Side-chain replacements in a minibinder against Tlet_0999

Target, the nucleoid-associated protein Tlet_0999 from Pseudothermotoga lettingae: MKKIKGFGGKSYGKIDKSSGFEQIQQKMRDEIEKLENSFENIEVSSTSGGGAVKVTAKCNYEIVSIEYEDSLLEDREMFNDLIVAAINEALREVTKKREEELSKIVGLSGLPGL

Starting binder, 70 residues: SDEEVDRLTPAELDAELERVLFEHMREEGYPEEEAELWLEFIMEPNPEVQRIFLKNIKRGLKRVKAAKAQ

This is the structural model for those sequences.
């Protein structure tokens, strides 16, 4: 249990388990776990080079495929640069999608003053 | 900004989330016991979830500040 500063310095080992608050915490943990298990079934894709390279990734950060135009094989350095760019963009899209989905579960509904 | 939050290490994120929450709840006059329950709830999750909480809180605080300036 993390110590909460400035609120009396109390160390809460366990909050009253009959309270609705602990049940809300457990429900959130369960929903996050369910969502985490679902990310392997959610895919995003990104491109580089105007579509010359396409990378598809699962939202559990697994790269599924890399597709590219054969003409890129004529320029190894450009080919490598475009693959790296597409992968990095795909990973950013995974992070964005994960945040979007987690944000639906992780709400601050009911926090007074906000 | 969201970009500033994304650059925080896990340790920095934990400290900033606690600081922002504590300041907000103190200013709003939360009953002490309720404030401690909210802090535990928000601080318990992993860094990925904590980052989302922090972004949401900072956005909410900006909305409140902007509304007061009108």
């Amino acid at each position: 249990m993390k110590k909460i500063k400035g609120f009396g310095g109390k160390s809460y080992g366990k909050i009253d388990k009959s309270s609705g608050f602990e049940q809300i915490q457990q429900k959130m943990r369960d929903e996050i776990e369910k969502l985490e298990n679902s990310f392997e079934n959610i895919e995003v894709s990104s491109t580089s080079g105007g579509g010359a390279v396409k990378v598809t990734a699962k939202c559990n950060y697994e790269i599924v495929s890399i597709e590219y135009e054969d003409s890129l094989l004529e320029d190894r350095e450009m080919f490598n640069d475009l693959i790296v760019a597409a992968i990095n963009e795909a990973l950013r899209e995974v992070t964005k999608k994960r945040e979007e989905e987690l944000s639906k579960i992780v709400g601050l509904s009911g926090l007074p003053g906000l | 900004s969201d970009e500033e939050v994304d650059r925080l290490t896990p340790a920095e994120l934990d400290a900033e989330l606690e600081r922002v929450l504590f300041e907000h709840m103190r200013e709003e006059g939360y009953p002490e016991e309720e404030a401690e329950l909210w802090l535990e709830f928000i601080m318990e999750p992993n860094p990925e979830v904590q980052r989302i909480f922090l972004k949401n809180i900072k956005r909410g605080l900006k909305r409140v500040k902007a509304a007061k300036a009108q």

The site combines helices and loops. The target's helices present the hydrophobic residues F21, I24, M28, I32, L102 and V106, bordered by polar Q25 and charged R29, E36, R98 and E99. Its C-terminal loop, ending in L111, P112, G113 and L114, offers both nonpolar surface and backbone groups. Helix 2 of the binder meets this tail, helix 3 lies against the stretch from target F21 to R29, and helix 4 runs along target R98 to V106.

Nothing here is measured: the structures come from a prediction model, and the effects on binding are its presumably reasonable guesses. Each mutant is made from and compared with the reference, the best design so far, which is initially the starting binder.

The double replacement E18N and I57E ranks far lower than the reference. Binder E18, in helix 2, has no steady contact with the target, while I57, in helix 4, rests against target L114. The mutant cannot be placed on the target with confidence, so its contacts are unknown. A charge beside that leucine is a plausible cost, but the two replacements cannot be judged separately.

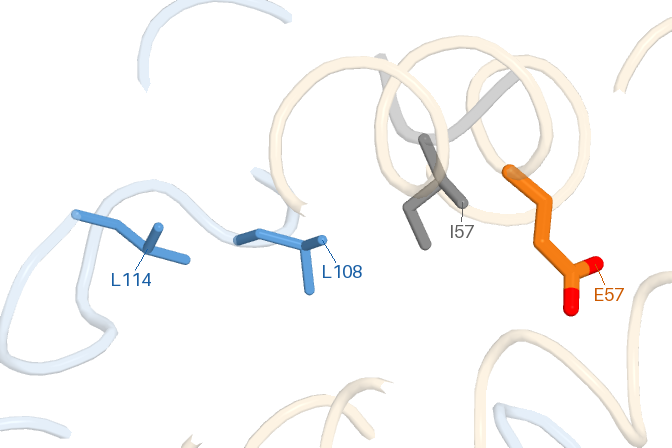
I57E near target L108 and L114, with the old side chain in gray, the new one in orange and target residues in blue. Here and below, any dashes link polar atoms that lie close in one sampled model; the text follows the consensus of the predictions, so the two can differ.

W38E, in helix 3, leaves predicted binding about unchanged. The tryptophan lies against target F21 and the tail from G110 to P112, whereas the glutamate hydrogen-bonds to target S18. The pose shifts, and binder L37 and F41 lose helical contacts while E28 and F53 gain contacts with the tail. These exchanges may offset the loss of the large ring. W38 stays.

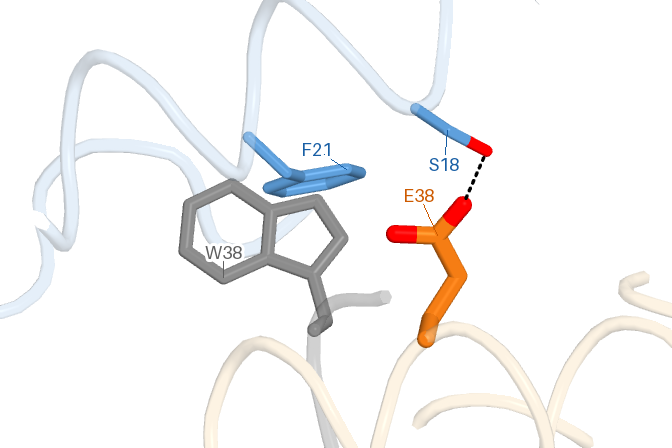
W38E with target S18 and F21, the old binder laid onto the new pose.

With E48M, in helix 4, the design ranks about level with the reference. The glutamate forms a salt bridge with target R98 and touches L102, but also sits near the like charge of target E36. Methionine gives up both the attraction and the repulsion and, in a shifted pose, lies along target R98, E99 and L102. The trade appears even, and E48 is kept.

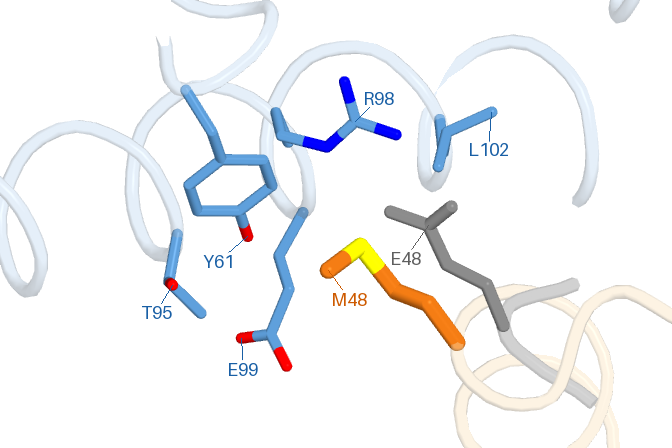
E48M among target Y61, T95, R98, E99 and L102.

F41N, in helix 3, makes little difference to predicted affinity. The phenylalanine covers target F21, I24, Q25 and M28. Asparagine keeps only F21 from that patch and adds a backbone hydrogen bond to target R29, while the pose shifts and binder I42 also reaches F21. The aromatic ring seems dispensable, but the reference does not change.

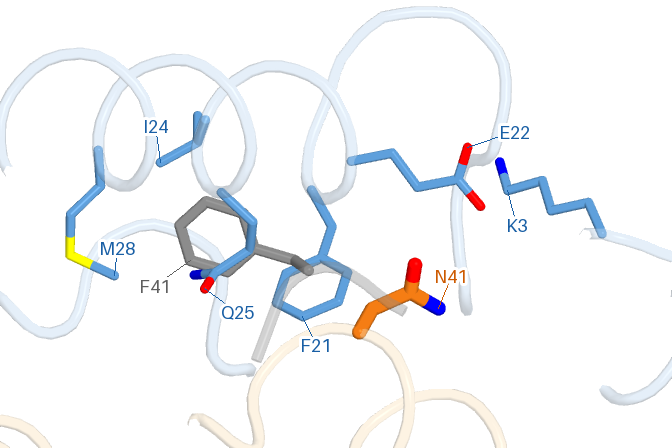
F41N with target residues including F21, I24, Q25 and M28.

Together, D14L and I57H give a poorer predicted binder. Position 14, in helix 2, has no lasting target contact in either form. Histidine 57 still touches target L114, but the pose moves and binder L61 loses its hold on that leucine, although other contacts form with target I15, L111 and G113. Both mutants with a more polar residue at 57 rank lower, which suggests a hydrophobic preference, though neither tests the position alone.

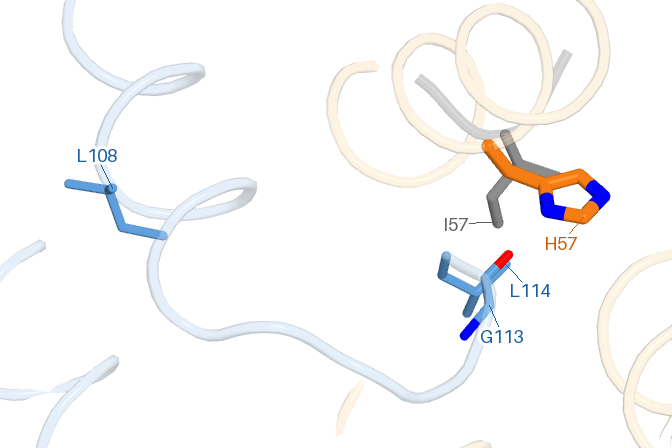
I57H beside target L108, G113 and L114.

Predicted binding is essentially unchanged by F53M, in helix 4. Phenylalanine spans target M28 and V106, and methionine reaches only V106. The shifted pose also separates binder F41 from target M28 and binder I57 from target L114. A new backbone hydrogen bond between binder M43 and target R29 may compensate. The starting binder remains the reference.

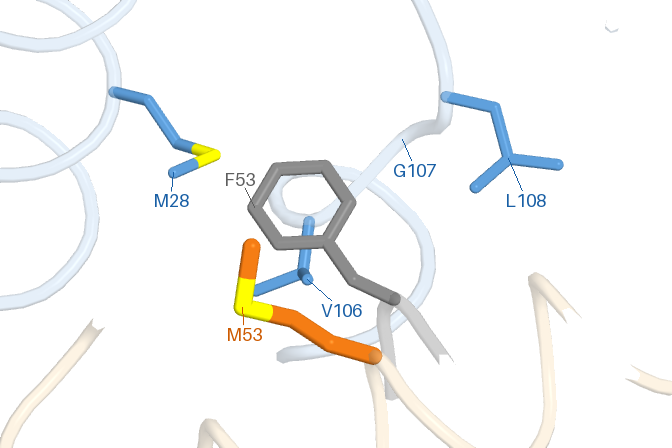
F53M with target M28, V106, G107 and L108.

Y30I, in the loop between helices 2 and 3, is predicted to stabilize the complex. Both side chains sit against target P112, so the local contact does not explain the gain. The pose adjusts, bringing binder M25 onto target L111 and binder F41 onto target S109, while some contacts with target V106, L108 and L114 lapse and binder D2 nears the like charge of target E99. The smaller aliphatic residue may let the tail settle more favorably. This mutant becomes the reference.

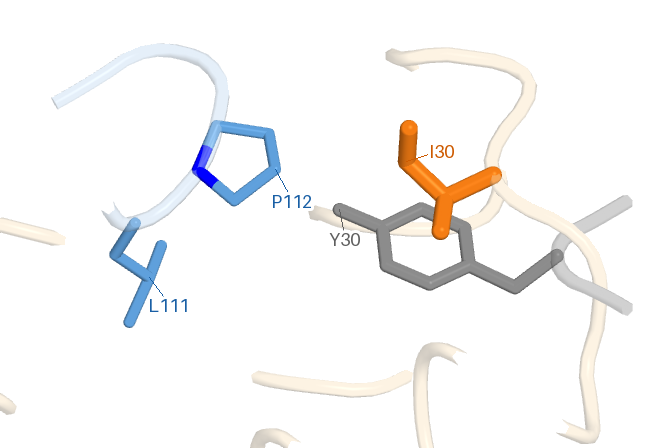
Y30I next to target L111 and P112.

H24Y, in helix 2, ranks lower than this new reference. Histidine hydrogen-bonds to the backbone of target P112 and leans on G113. Tyrosine does the same and adds a hydrogen bond to the G113 backbone, but binder M25 loses contact with P112. The larger ring may disturb neighboring packing by more than the extra bond is worth, and H24 is retained.

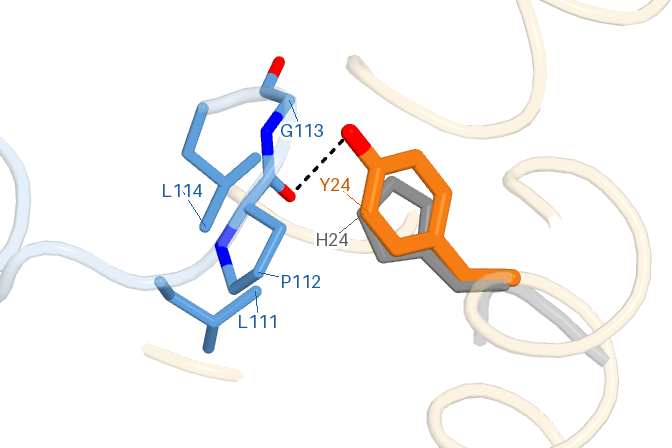
H24Y with target L111 through L114, the old binder laid onto the new pose.

Predicted affinity is far lower with E48L. Leucine keeps the contact with target L102 but loses the salt bridge to R98, and relief from the charge of target E36 apparently does not make up for it. Methionine also lacks that bridge yet is tolerated on the earlier reference, so charge alone is not the explanation. Perhaps its longer, flexible chain compensates by lying along target R98 and E99, which leucine does not do.

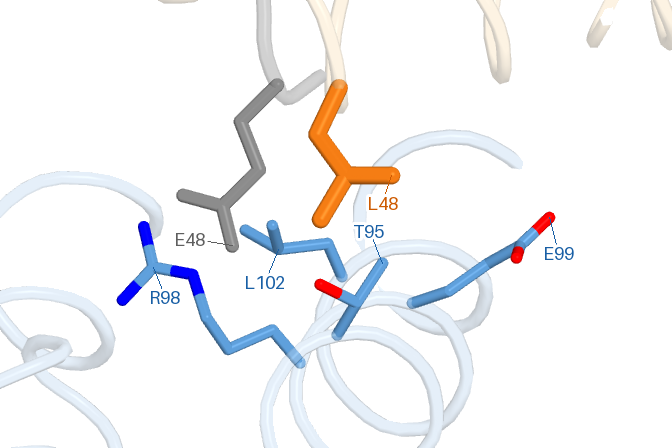
E48L with target T95, R98, E99 and L102.

Shortening an acidic side chain in helix 3, E44D, reduces predicted binding. Both residues form a salt bridge with target R29, but only glutamate also nestles against the arginine. Losing a methylene group plausibly costs that packing, despite a new backbone hydrogen bond between binder F41 and target Q25. The reference keeps E44.

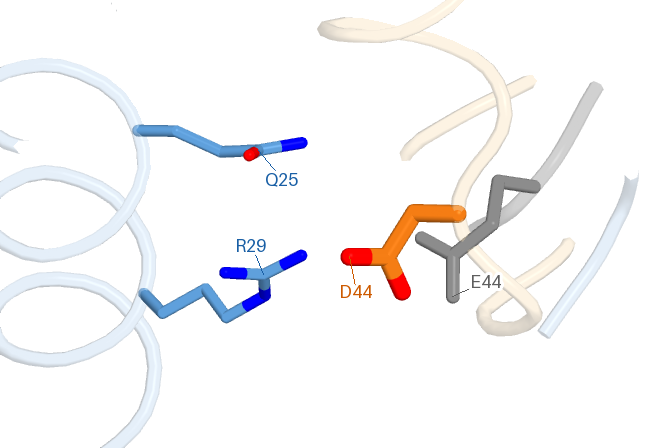
E44D facing target Q25 and R29.

F41I yields a better predicted binder. In the reference the phenylalanine touches target I24, Q25, M28 and S109, and isoleucine exchanges S109 for F21. Nearby, binder E34 gains target F21, W38 gains target I24, and E44 hydrogen-bonds to target Q25. A compact hydrophobic residue seems to seat helix 3 more closely while covering the patch that asparagine largely leaves. The reference now carries Y30I and F41I.

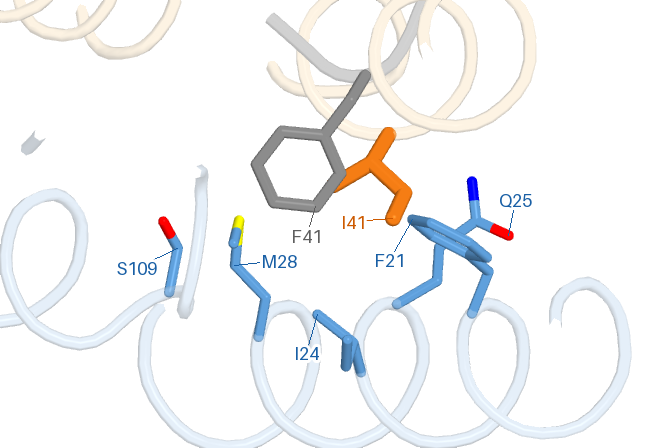
F41I with target F21, I24, Q25, M28 and S109.

The pair L21V and L37M ranks about the same as the reference. Binder L21, in helix 2, only grazes target L111, and valine has no steady contact. At position 37, in helix 3, methionine meets target F21 as leucine does, and binder I42 picks up target L111. These conservative replacements appear to preserve the packing, and neither is carried forward.

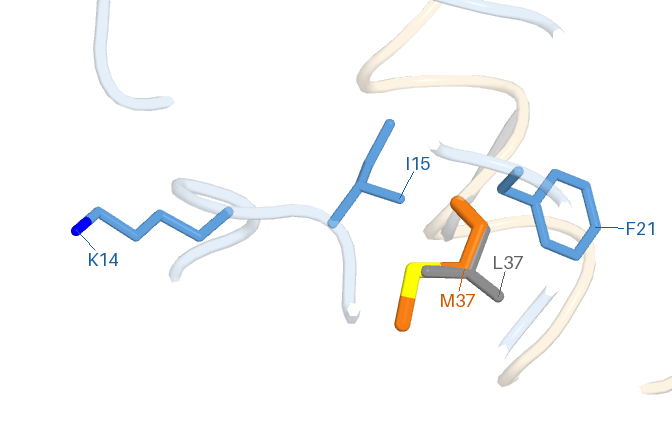
L37M with target K14, I15 and F21, the old binder laid onto the new pose.

E44D, now made alongside I41, has no clear effect on predicted binding. Aspartate keeps the salt bridge to target R29 and still touches Q25, but loses the hydrogen bond to Q25 and the packing against R29. Binder I41 also parts from Q25. The contacts do not show why this is tolerated here, and the cost of the replacement seems to depend on its surroundings. E44 stays.

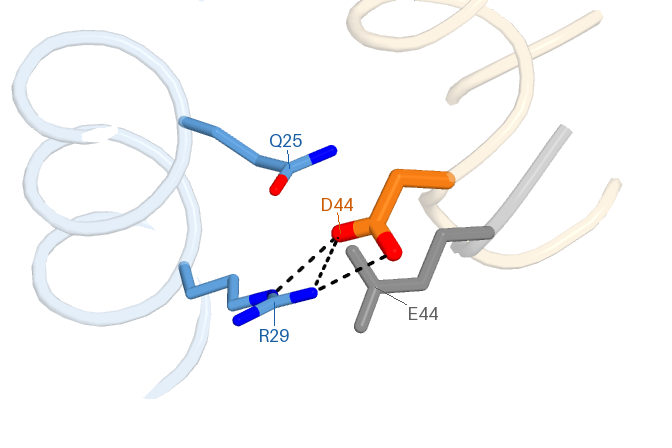
E44D beside target Q25 and R29.

E28M, in helix 2, ranks neither higher nor lower. Glutamate and methionine both lie against target P112 and G113, and binder N56 gains a contact with target L114. The charge at this position appears unimportant, and the reference stands.

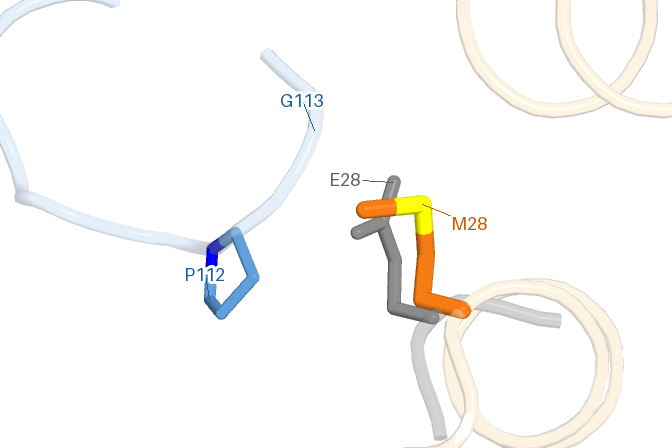
E28M against target P112 and G113.

Combining E28L with I30A leaves predicted affinity about where it is. Leucine 28 keeps target P112 but not G113, and alanine 30 no longer reaches P112. Binder M25 loses target L111, while N56 gains target L114. Tolerance of alanine hints that the benefit of Y30I owes more to removing tyrosine than to isoleucine's own contact, though the paired replacement clouds this. Neither is adopted.

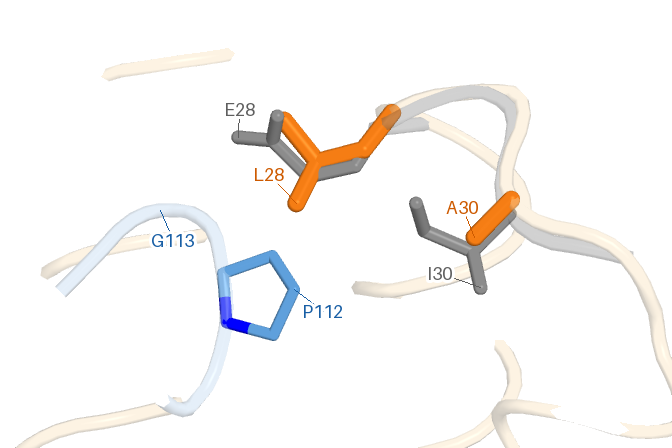
E28L and I30A with target P112 and G113, the old binder laid onto the new pose.

M25G with I41L is predicted to destabilize the complex greatly. Binder M25, in helix 2, supports target L111 and P112, whereas glycine touches neither and generally weakens helices. Leucine 41 keeps target I24 and Q25 but loses F21 and M28. The pose shifts, and binder E34, W38 and E44 each lose packing, although E40 gains a salt bridge to target K17. Either replacement, or both, could be responsible.

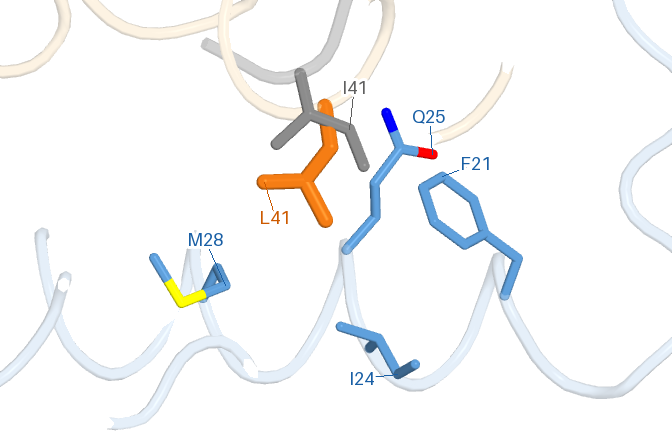
I41L with target F21, I24, Q25 and M28.

E28M together with I52V improves predicted binding. Binder M28 again keeps the contacts with target P112 and G113. In helix 4, valine 52 retains target L102, S103 and V106 but no longer touches E99, and elsewhere binder L37 gains target I15. Since E28M alone is neutral on the same reference, the gain points to I52V, by itself or in concert with the methionine. The smaller side chain may fit the target helix more comfortably. Both replacements are kept.

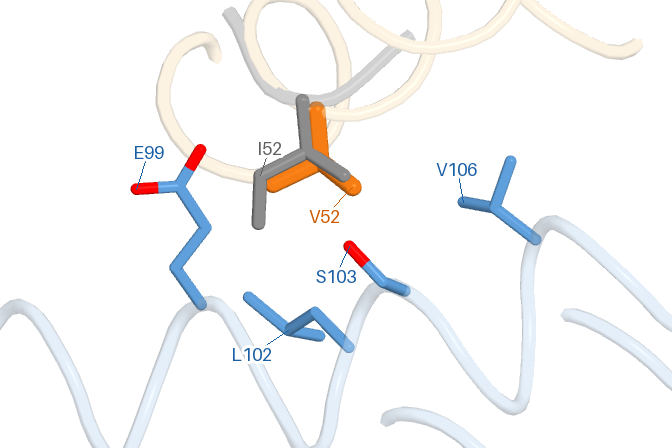
I52V with target E99, L102, S103 and V106.

The best design overall carries E28M, Y30I, F41I and I52V. It ranks far higher than the starting binder, and its interface is predicted with confidence.

Final binder: SDEEVDRLTPAELDAELERVLFEHMREMGIPEEEAELWLEIIMEPNPEVQRVFLKNIKRGLKRVKAAKAQ

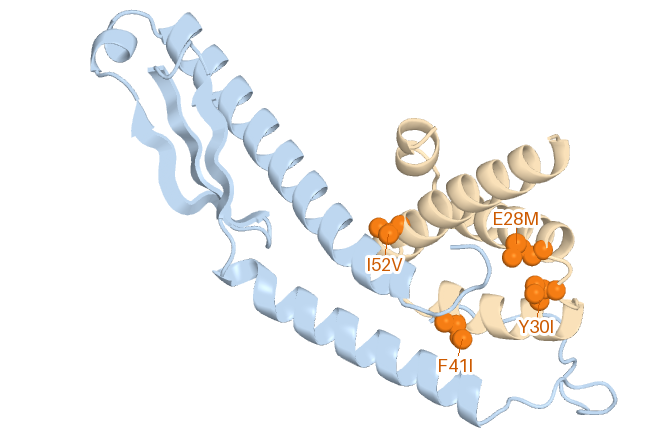
The whole final complex, with the target in pale blue, the binder in pale orange and the side chains that differ from the start as orange spheres.

The predictions favor compact, beta-branched hydrophobic residues against the target's helices: isoleucine at binder position 41 for target F21, I24 and Q25, and valine at 52, tested only with methionine at 28, for target L102, S103 and V106. Binder L37, W38, V49 and F53 fill out this surface, although the rings at 38 and 53 can each be replaced in the starting binder at little predicted cost. Against the target's tail, the favored arrangement has binder H24 bonding to the backbone, M25 on target L111 and P112, an aliphatic residue rather than tyrosine at 30, and probably a hydrophobic residue at 57. Binder position 28 is permissive.

At the polar rim, the best predicted design pairs binder E40, E44, E48 and K55 with target K17, R29, R98 and E99, respectively, and glutamate is a safer choice than aspartate at 44. The predictions argue against leucine at binder position 48 and tyrosine at 24. They also suggest caution with glycine at 25, leucine at 41 and polar residues at 57, though that evidence comes only from double replacements.